The target was a GNAT family acetyltransferase from Micromonosporaceae.

Target sequence: MHVDVEKVLTGTRREEAWHLYTTAFEELRYAAVQRHLMHRGEFDEVLADDRVEKYVSLTSDGRLAGLSTFTNDLDAMPLISPDYFAHRWPDRYAERRIWYLGFVAIAADQRRSGVFEALIEKMWRVVRANAGIAALDLCARNESRQLDAAITRTLTALTPDVVATRLDTQAFWSWELPTAS

Starting nanobody sequence, numbered sequentially: EVQLVESGGGVVQPGGSLRLSCAASGFDFEYIMMYWYRQAAGIERELIASITNTGRPYYVDSVKGRFTISRDNSENTMYLQMNSLRAEDTGLYYCAKINPDAGGPHRPLSEDTLVWGQGTLVTVSS

Here is the predicted structure of the unmutated complex.
Amino acid sequence: MHVDVEKVLTGTRREEAWHLYTTAFEELRYAAVQRHLMHRGEFDEVLADDRVEKYVSLTSDGRLAGLSTFTNDLDAMPLISPDYFAHRWPDRYAERRIWYLGFVAIAADQRRSGVFEALIEKMWRVVRANAGIAALDLCARNESRQLDAAITRTLTALTPDVVATRLDTQAFWSWELPTAS
Amino acid sequence: EVQLVESGGGVVQPGGSLRLSCAASGFDFEYIMMYWYRQAAGIERELIASITNTGRPYYVDSVKGRFTISRDNSENTMYLQMNSLRAEDTGLYYCAKINPDAGGPHRPLSEDTLVWGQGTLVTVSS
């Protein structure tokens, strides 16, 4: 399984990436309170931002099998706090050895084909080579589907002493008037 | 064996230019972030620039716009182009990379997490 690393995606590949992204994350529109789907303009900005690397896996006939985004410039991630990482890991932050994974999208016909693991392995190789940290966020639905465990299992196979830590959570609450019975 | 060998230092007048090189061996250069540090007399080494494995540069404010870090992964070499040199740029210039075992659960994070070259001297004087 081959994974290419691109700084920018344009043209036909950008259009394929948008289709893959929206198809892969469509159900989260209804399953998560936090908005995970970027609008098209936001998505295009990510693909054009050379601070954010695109990890690309292709099928044998040249279609996108998988796509992930990965950056060690935490200012490229607008919804996280770089100061949290700077405080907790000051040396790694100063040396730019903290990576953040934006998303991983796998084509429906490529699920269980090893594409997910190949993307994770390629990204992790850079992190491990630099004694770094990789971080991401997961909504409650993805945690209930054990995506954190799948990532941990893949990383443990590559680095048996890897340490997984759940850093933070966010709770969404509602208050409503009762229905008359 | 991991080796980092700096070269290209010398004596130059203010406003002049120098190009430093860091030849690397003994590790997979294409995956490694690389760093330039400098050390003036009586001062601790300071990070001045870094470059990602894919070539994205970062600079401290004091050198931004004057220095350019680059790398050639096919030659296992990192470079520092120094333009508009000033007297305060005088010092030993070191290339560095992370120790591959640094920061693991069985190794402490300490000031000794970097692998250093021997340094190359840059003197800016009139």

Every structure and binding effect described here was predicted by computation, not measured.

Trial 1 made the swap A102F in the binder's CDR3, where the alanine had no lasting contact with the target. It was predicted to be neutral, and the starting design remained the current lead. The phenylalanine only grazed target R97 and A131, while binder I98 gained packing against A131. The ring probably buried too little surface to matter.

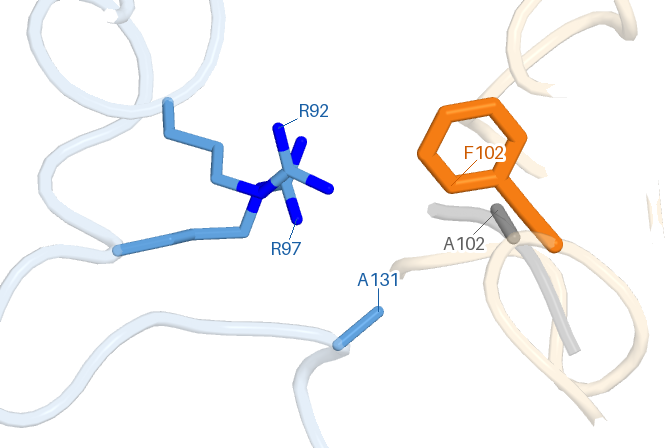
The A102F swap, with the old side chain in gray, the new one in orange and target R92, R97 and A131 in blue. Throughout, dashed lines are the polar contacts of just the one model drawn; a bond that most other predictions lack is treated as absent in the text.

Trial 2 tested I32Q in CDR1, replacing an isoleucine that rested against target A129. The design ranked about the same and was not kept. Glutamine preserved the packing and hydrogen-bonded to the A129 backbone and to target N130, and the backbone of binder P105 bonded to target R92. The new bonds may only have repaid the cost of taking polar groups out of water.

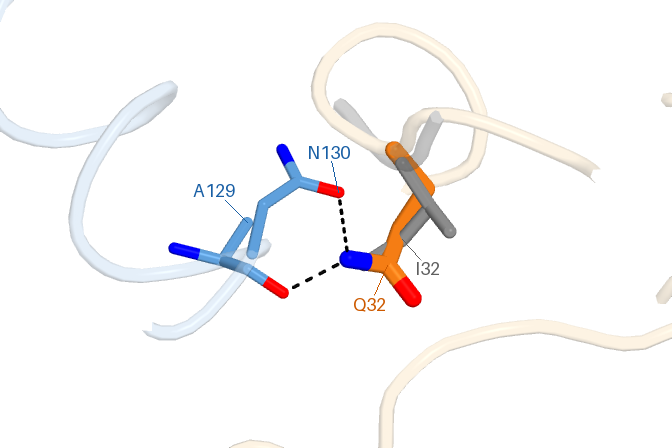
The I32Q swap beside target A129 and N130.

Trial 3 shortened the same isoleucine, next to target A129, with I32V. Predicted affinity was essentially unchanged, so the current lead stood. Valine made only glancing contact with target A129 and N130, which suggested that the original packing contributed little.

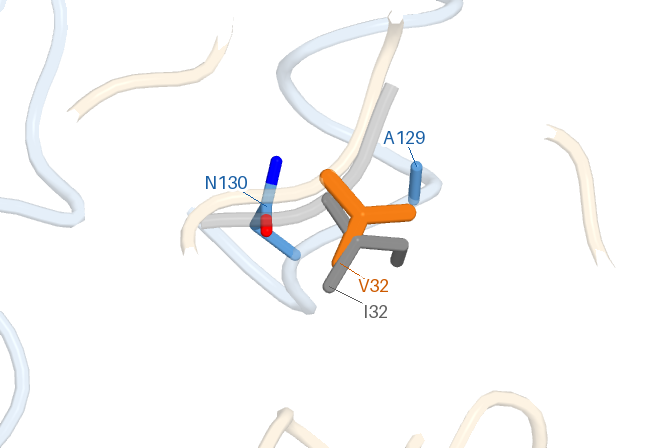
The I32V swap with target A129 and N130.

In trial 4, Y31R replaced a CDR1 tyrosine that lay against target R125, hydrogen-bonded to it and bonded through its backbone to target N130. Predicted affinity fell, and the swap was dropped. The arginine put a positive charge near R125 in place of those contacts, and binder N53, T54 and R56 lost their packing against target V126, E53 and D50, respectively. Repulsion and the missing ring probably both contributed.

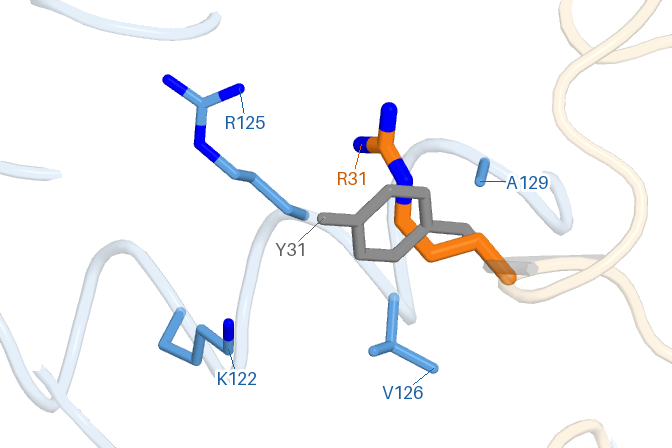
The Y31R swap with target K122, R125, V126 and A129.

Trial 5 introduced Y35W in CDR1, where tyrosine packed against target E95 and hydrogen-bonded to its backbone. This ranked worse than the current lead. Tryptophan scarcely touched E95, the binder shifted, and its Y58 came away from target D73. New contacts from binder P105 to target R92 and from binder L109 to E95 did not compensate. The larger ring apparently could not reproduce the geometry of the tyrosine hydroxyl.

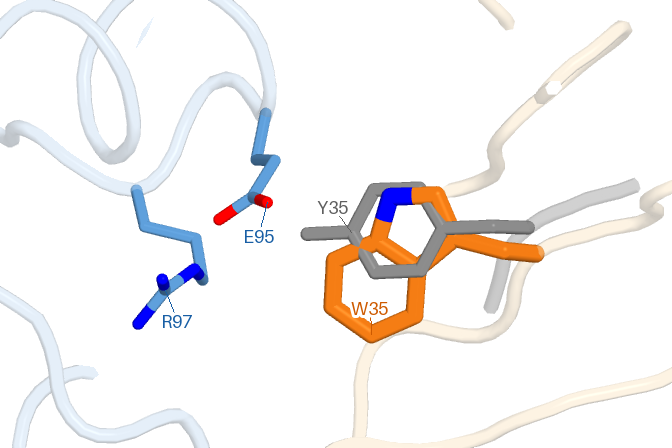
The Y35W swap beside target E95 and R97.

Trial 6, Y35P, exchanged that tyrosine, the partner of target E95, for proline. The swap was predicted to be deleterious and was set aside. Proline made no stable target contact, binder R56 moved its salt bridge from target D50 to D73, and binder Y58 lost its packing on D73, although CDR3 gained contacts. Proline probably lacked the reach, and it may also have strained the backbone.

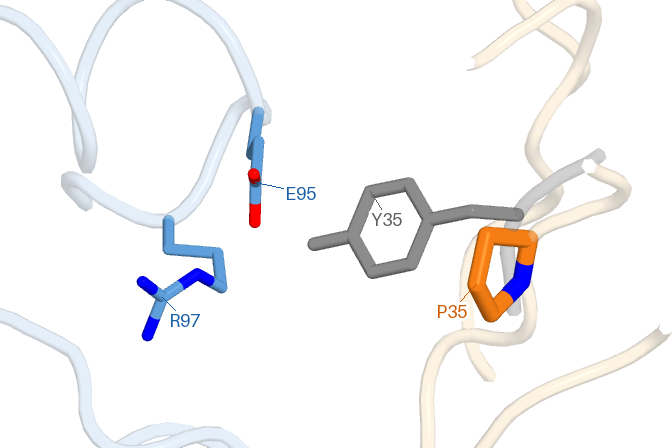
The Y35P swap with target E95 and R97.

Trial 7 made M33L in CDR1. The methionine sat against target R96, W99 and N130, with a backbone hydrogen bond to N130. Predicted affinity rose, and this design became the current lead. Leucine made the same contacts, so these alone did not explain the gain. A less flexible hydrophobic side chain may have paid a smaller price for settling into the site.

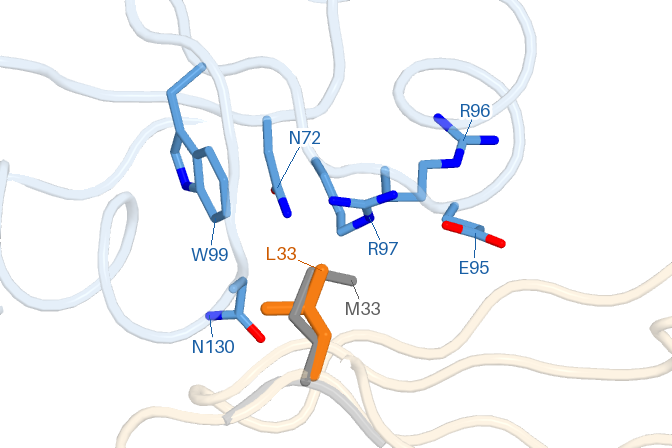
The M33L swap among target N72, E95, R96, R97, W99 and N130.

Trial 8 applied Y35T to the current lead, whose tyrosine still packed against target E95 and bonded to its backbone. The swap was expected to hurt and was not kept. Threonine held no steady contact, and the pose moved. Among other changes, binder L33 left target W99, and binder R56 paired with target D73 while approaching the like charge of target R51. As with tryptophan and proline, losing the hold on E95 seemed to unsettle other parts of the interface.

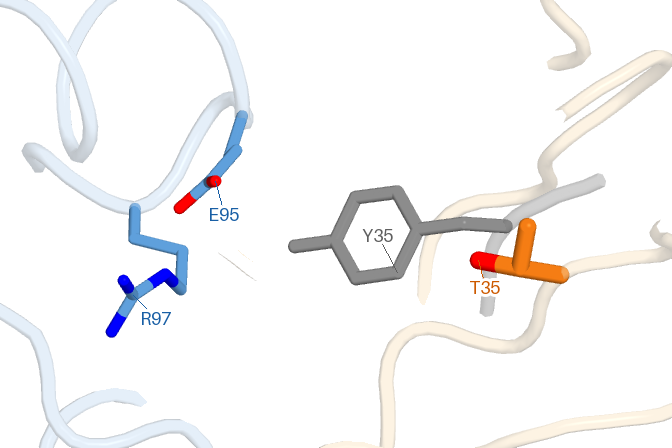
The Y35T swap near target E95 and R97.

In trial 9, L33G removed the side chain lying against target R96, W99 and N130. Predicted affinity decreased sharply, and leucine stayed. No reliable binding pose emerged, so new contacts could not be assigned. Glycine probably left a central site empty and loosened the loop.

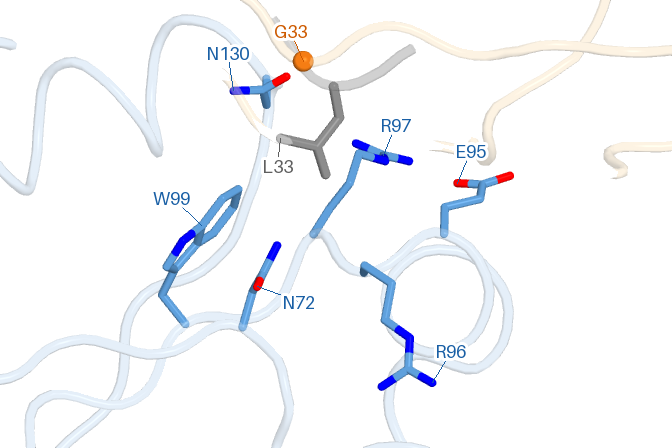
The L33G swap with target N72, E95, R96, R97, W99 and N130.

Trial 10, L33E, put an acid in place of the same leucine against target R96, W99 and N130. It ranked far worse than the current lead. Glutamate kept the contacts with W99 and N130 and hydrogen-bonded to target N72, but it no longer packed against R96, and binder Y58 lost a hydrogen bond to target D73. Partly burying a charge without a salt bridge was the likely cost.

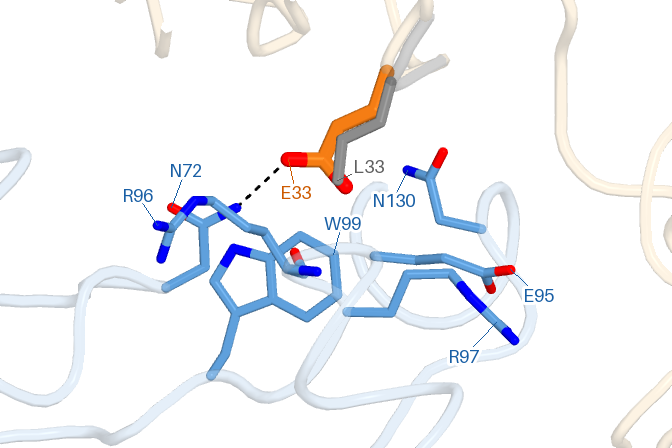
The L33E swap among target N72, E95, R96, R97, W99 and N130.

Trial 11 tested D112G in CDR3, at an aspartate with no persistent target contact. The swap was predicted to be beneficial and joined M33L in the current lead. Glycine only brushed target A131, but its binder neighbor E111 now packed against target R92 and made a backbone hydrogen bond to target R97. Binder I98 lost its packing against target N130. The benefit was probably indirect, with a freer backbone or the removal of a charge letting the loop resettle.

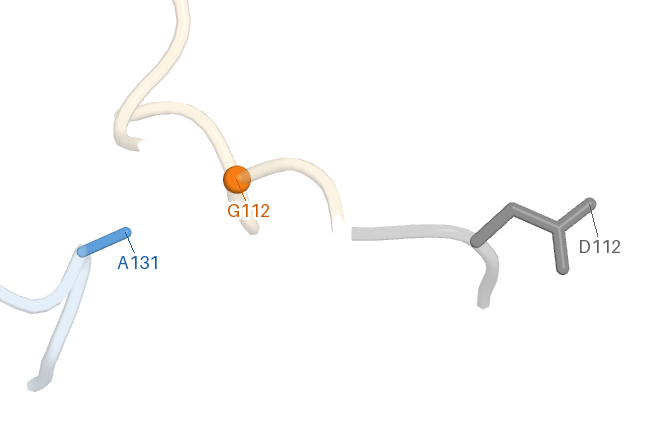
The D112G swap near target A131, with the old binder laid onto the new pose.

Trial 12 made E111Q, at the CDR3 glutamate that touched target R92 and bonded through its backbone to target R97. Predicted affinity held level, and glutamate was retained. Glutamine made the same contacts, suggesting that they did not depend on a negative charge.

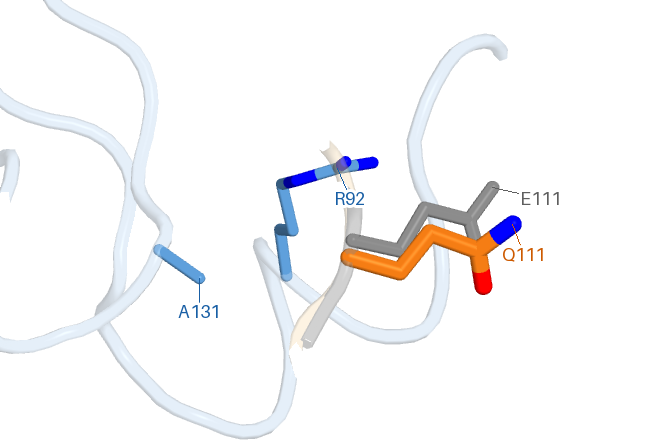
The E111Q swap beside target R92 and A131.

In trial 13, I98Y replaced a CDR3 isoleucine that leaned on target R97. The design ranked worse and was dropped. Tyrosine packed against and hydrogen-bonded to target E95 and R97, and binder P100, D101 and L109 engaged target R128, while binder E111 lost its packing against target R92. The richer contacts did not explain the result, though accommodating the ring may have forced a less favorable loop shape.

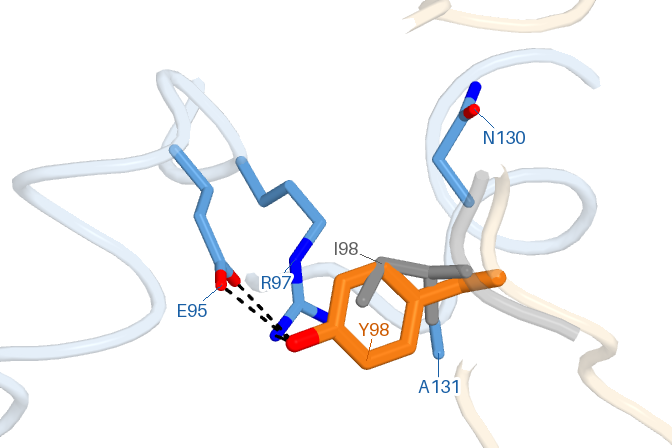
The I98Y swap with target E95, R97, N130 and A131.

Trial 14 tried I32S, at the CDR1 isoleucine resting on target A129. It was expected neither to help nor to hurt, and the current lead was unchanged. Serine just skimmed target N130, while binder Y31 gained a hydrogen bond to target K122 and packing against target V126. Together with glutamine and valine, it pointed to a tolerant position.

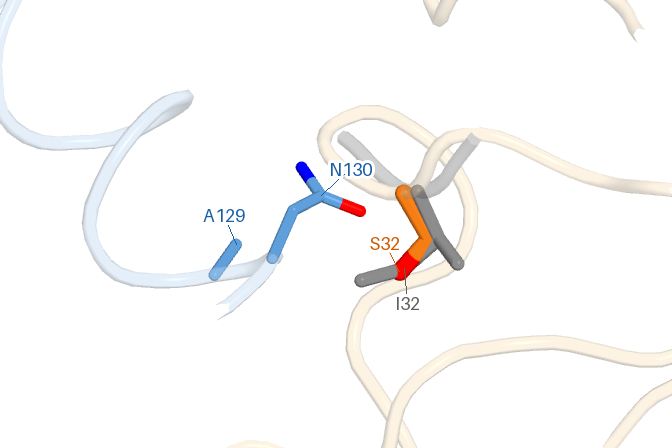
The I32S swap near target A129 and N130.

Trial 15 introduced Y58K in CDR2, where tyrosine hydrogen-bonded to target D73 and packed against it and target R96. Predicted affinity increased, and the swap was carried forward with M33L and D112G. Lysine kept only the packing against R96. However, binder S50 and the backbone of binder R56 now hydrogen-bonded to R96, and R56 formed a salt bridge with target E53. The slimmer side chain may have let CDR2 seat more closely.

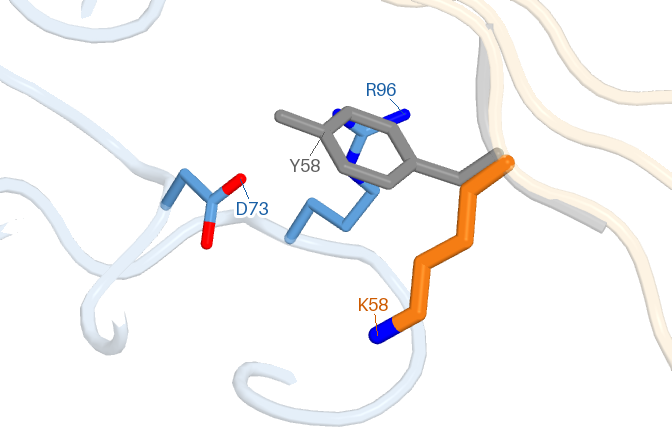
The Y58K swap beside target D73 and R96.

Trial 16 made R56Y in CDR2. On the target, the arginine packed against R51, formed a salt bridge with E53 and hydrogen-bonded to N72, and its backbone bonded to R96 despite their neighboring positive charges. Predicted affinity fell steeply, so arginine stayed. Tyrosine kept the backbone bond and lay against target D50 and R51, but the links to E53 and N72 were gone. The pose shifted, leaving binder K58 paired with target D73 yet near the like charge of R96. Aromatic packing apparently could not replace the arginine's polar interactions.

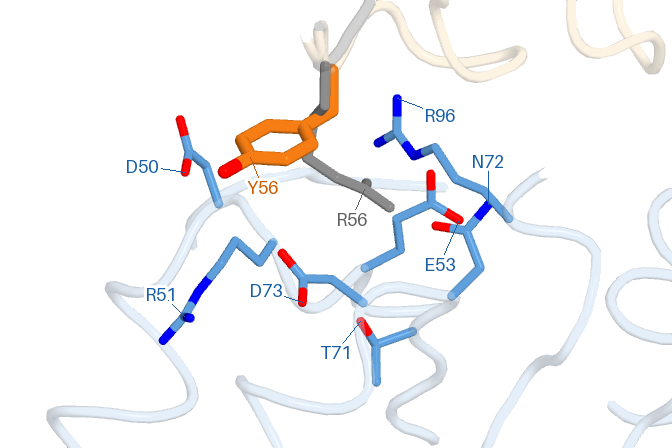
The R56Y swap among target D50, R51, E53, T71, N72, D73 and R96.

In trial 17, T54K replaced a CDR2 threonine that packed against and hydrogen-bonded to target E53, with a backbone bond to target K7. The swap was predicted to be deleterious and was not adopted. Lysine kept the backbone bond but lay against target V5 instead of pairing with E53, and binder R56 lost its salt bridge to E53. The short hydroxyl side chain had probably helped position that glutamate for the arginine.

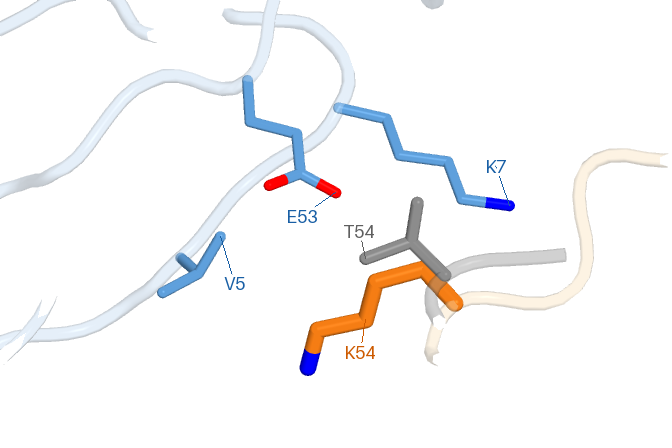
The T54K swap with target V5, K7 and E53.

Trial 18 tested I98M, at the CDR3 isoleucine packed against target R97. Predicted affinity decreased, and the current lead stood. Methionine touched both R97 and target N130, so the contacts gave no clear reason. Since tyrosine also ranked worse, the compact, branched shape of isoleucine may have supported the base of the loop better.

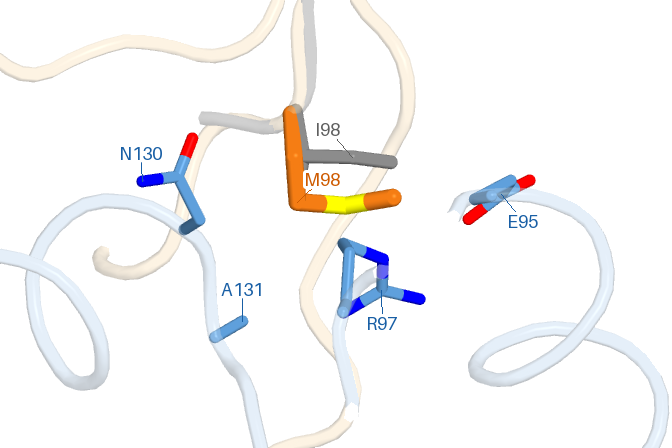
The I98M swap with target E95, R97, N130 and A131.

The best design overall carried M33L, Y58K and D112G. It ranked far better than the starting nanobody, and its interface was predicted with confidence.

Final sequence: EVQLVESGGGVVQPGGSLRLSCAASGFDFEYILMYWYRQAAGIERELIASITNTGRPKYVDSVKGRFTISRDNSENTMYLQMNSLRAEDTGLYYCAKINPDAGGPHRPLSEGTLVWGQGTLVTVSS

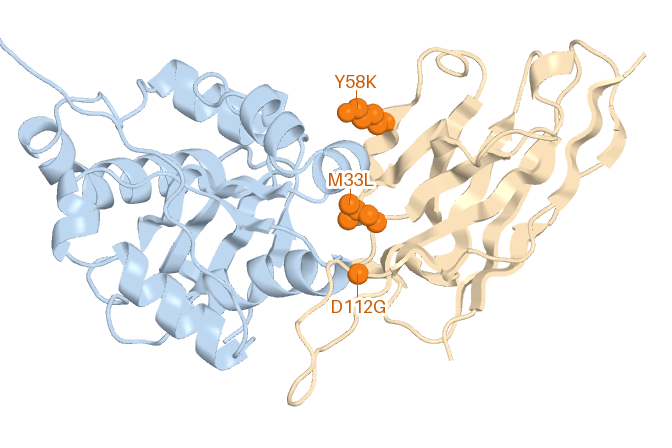
The whole final complex, with the target in pale blue, the binder in pale orange and the side chains that differ from the start as orange spheres.

The predictions favored a binder that gripped this target mainly through CDR1 and CDR2. In CDR1, they called for a hydrophobic side chain at position 33 against target R96, W99 and N130, with leucine the best of those tried. On either side they preferred tyrosine, at 31 against target R125 and at 35 reaching the backbone of target E95. In CDR2, they favored threonine at 54 and arginine at 56, which shared target E53, and lysine over tyrosine at 58 beside target R96. In CDR3, they preferred isoleucine at 98 against target R97 and glycine over aspartate at 112.

The predictions weighed most heavily against emptying binder position 33, placing an acid there or trading the arginine at 56 for tyrosine. They also disfavored a positive charge at 31 or 54, every replacement tried at 35, and longer or bulkier side chains at 98. Binder positions 32, 102 and 111 tolerated the swaps tried but gained nothing from them. Added contacts alone were a poor guide, and predicted affinity was best when the hydrophobic fit at target W99 and the polar interactions around target E53, E95 and R125 were all preserved.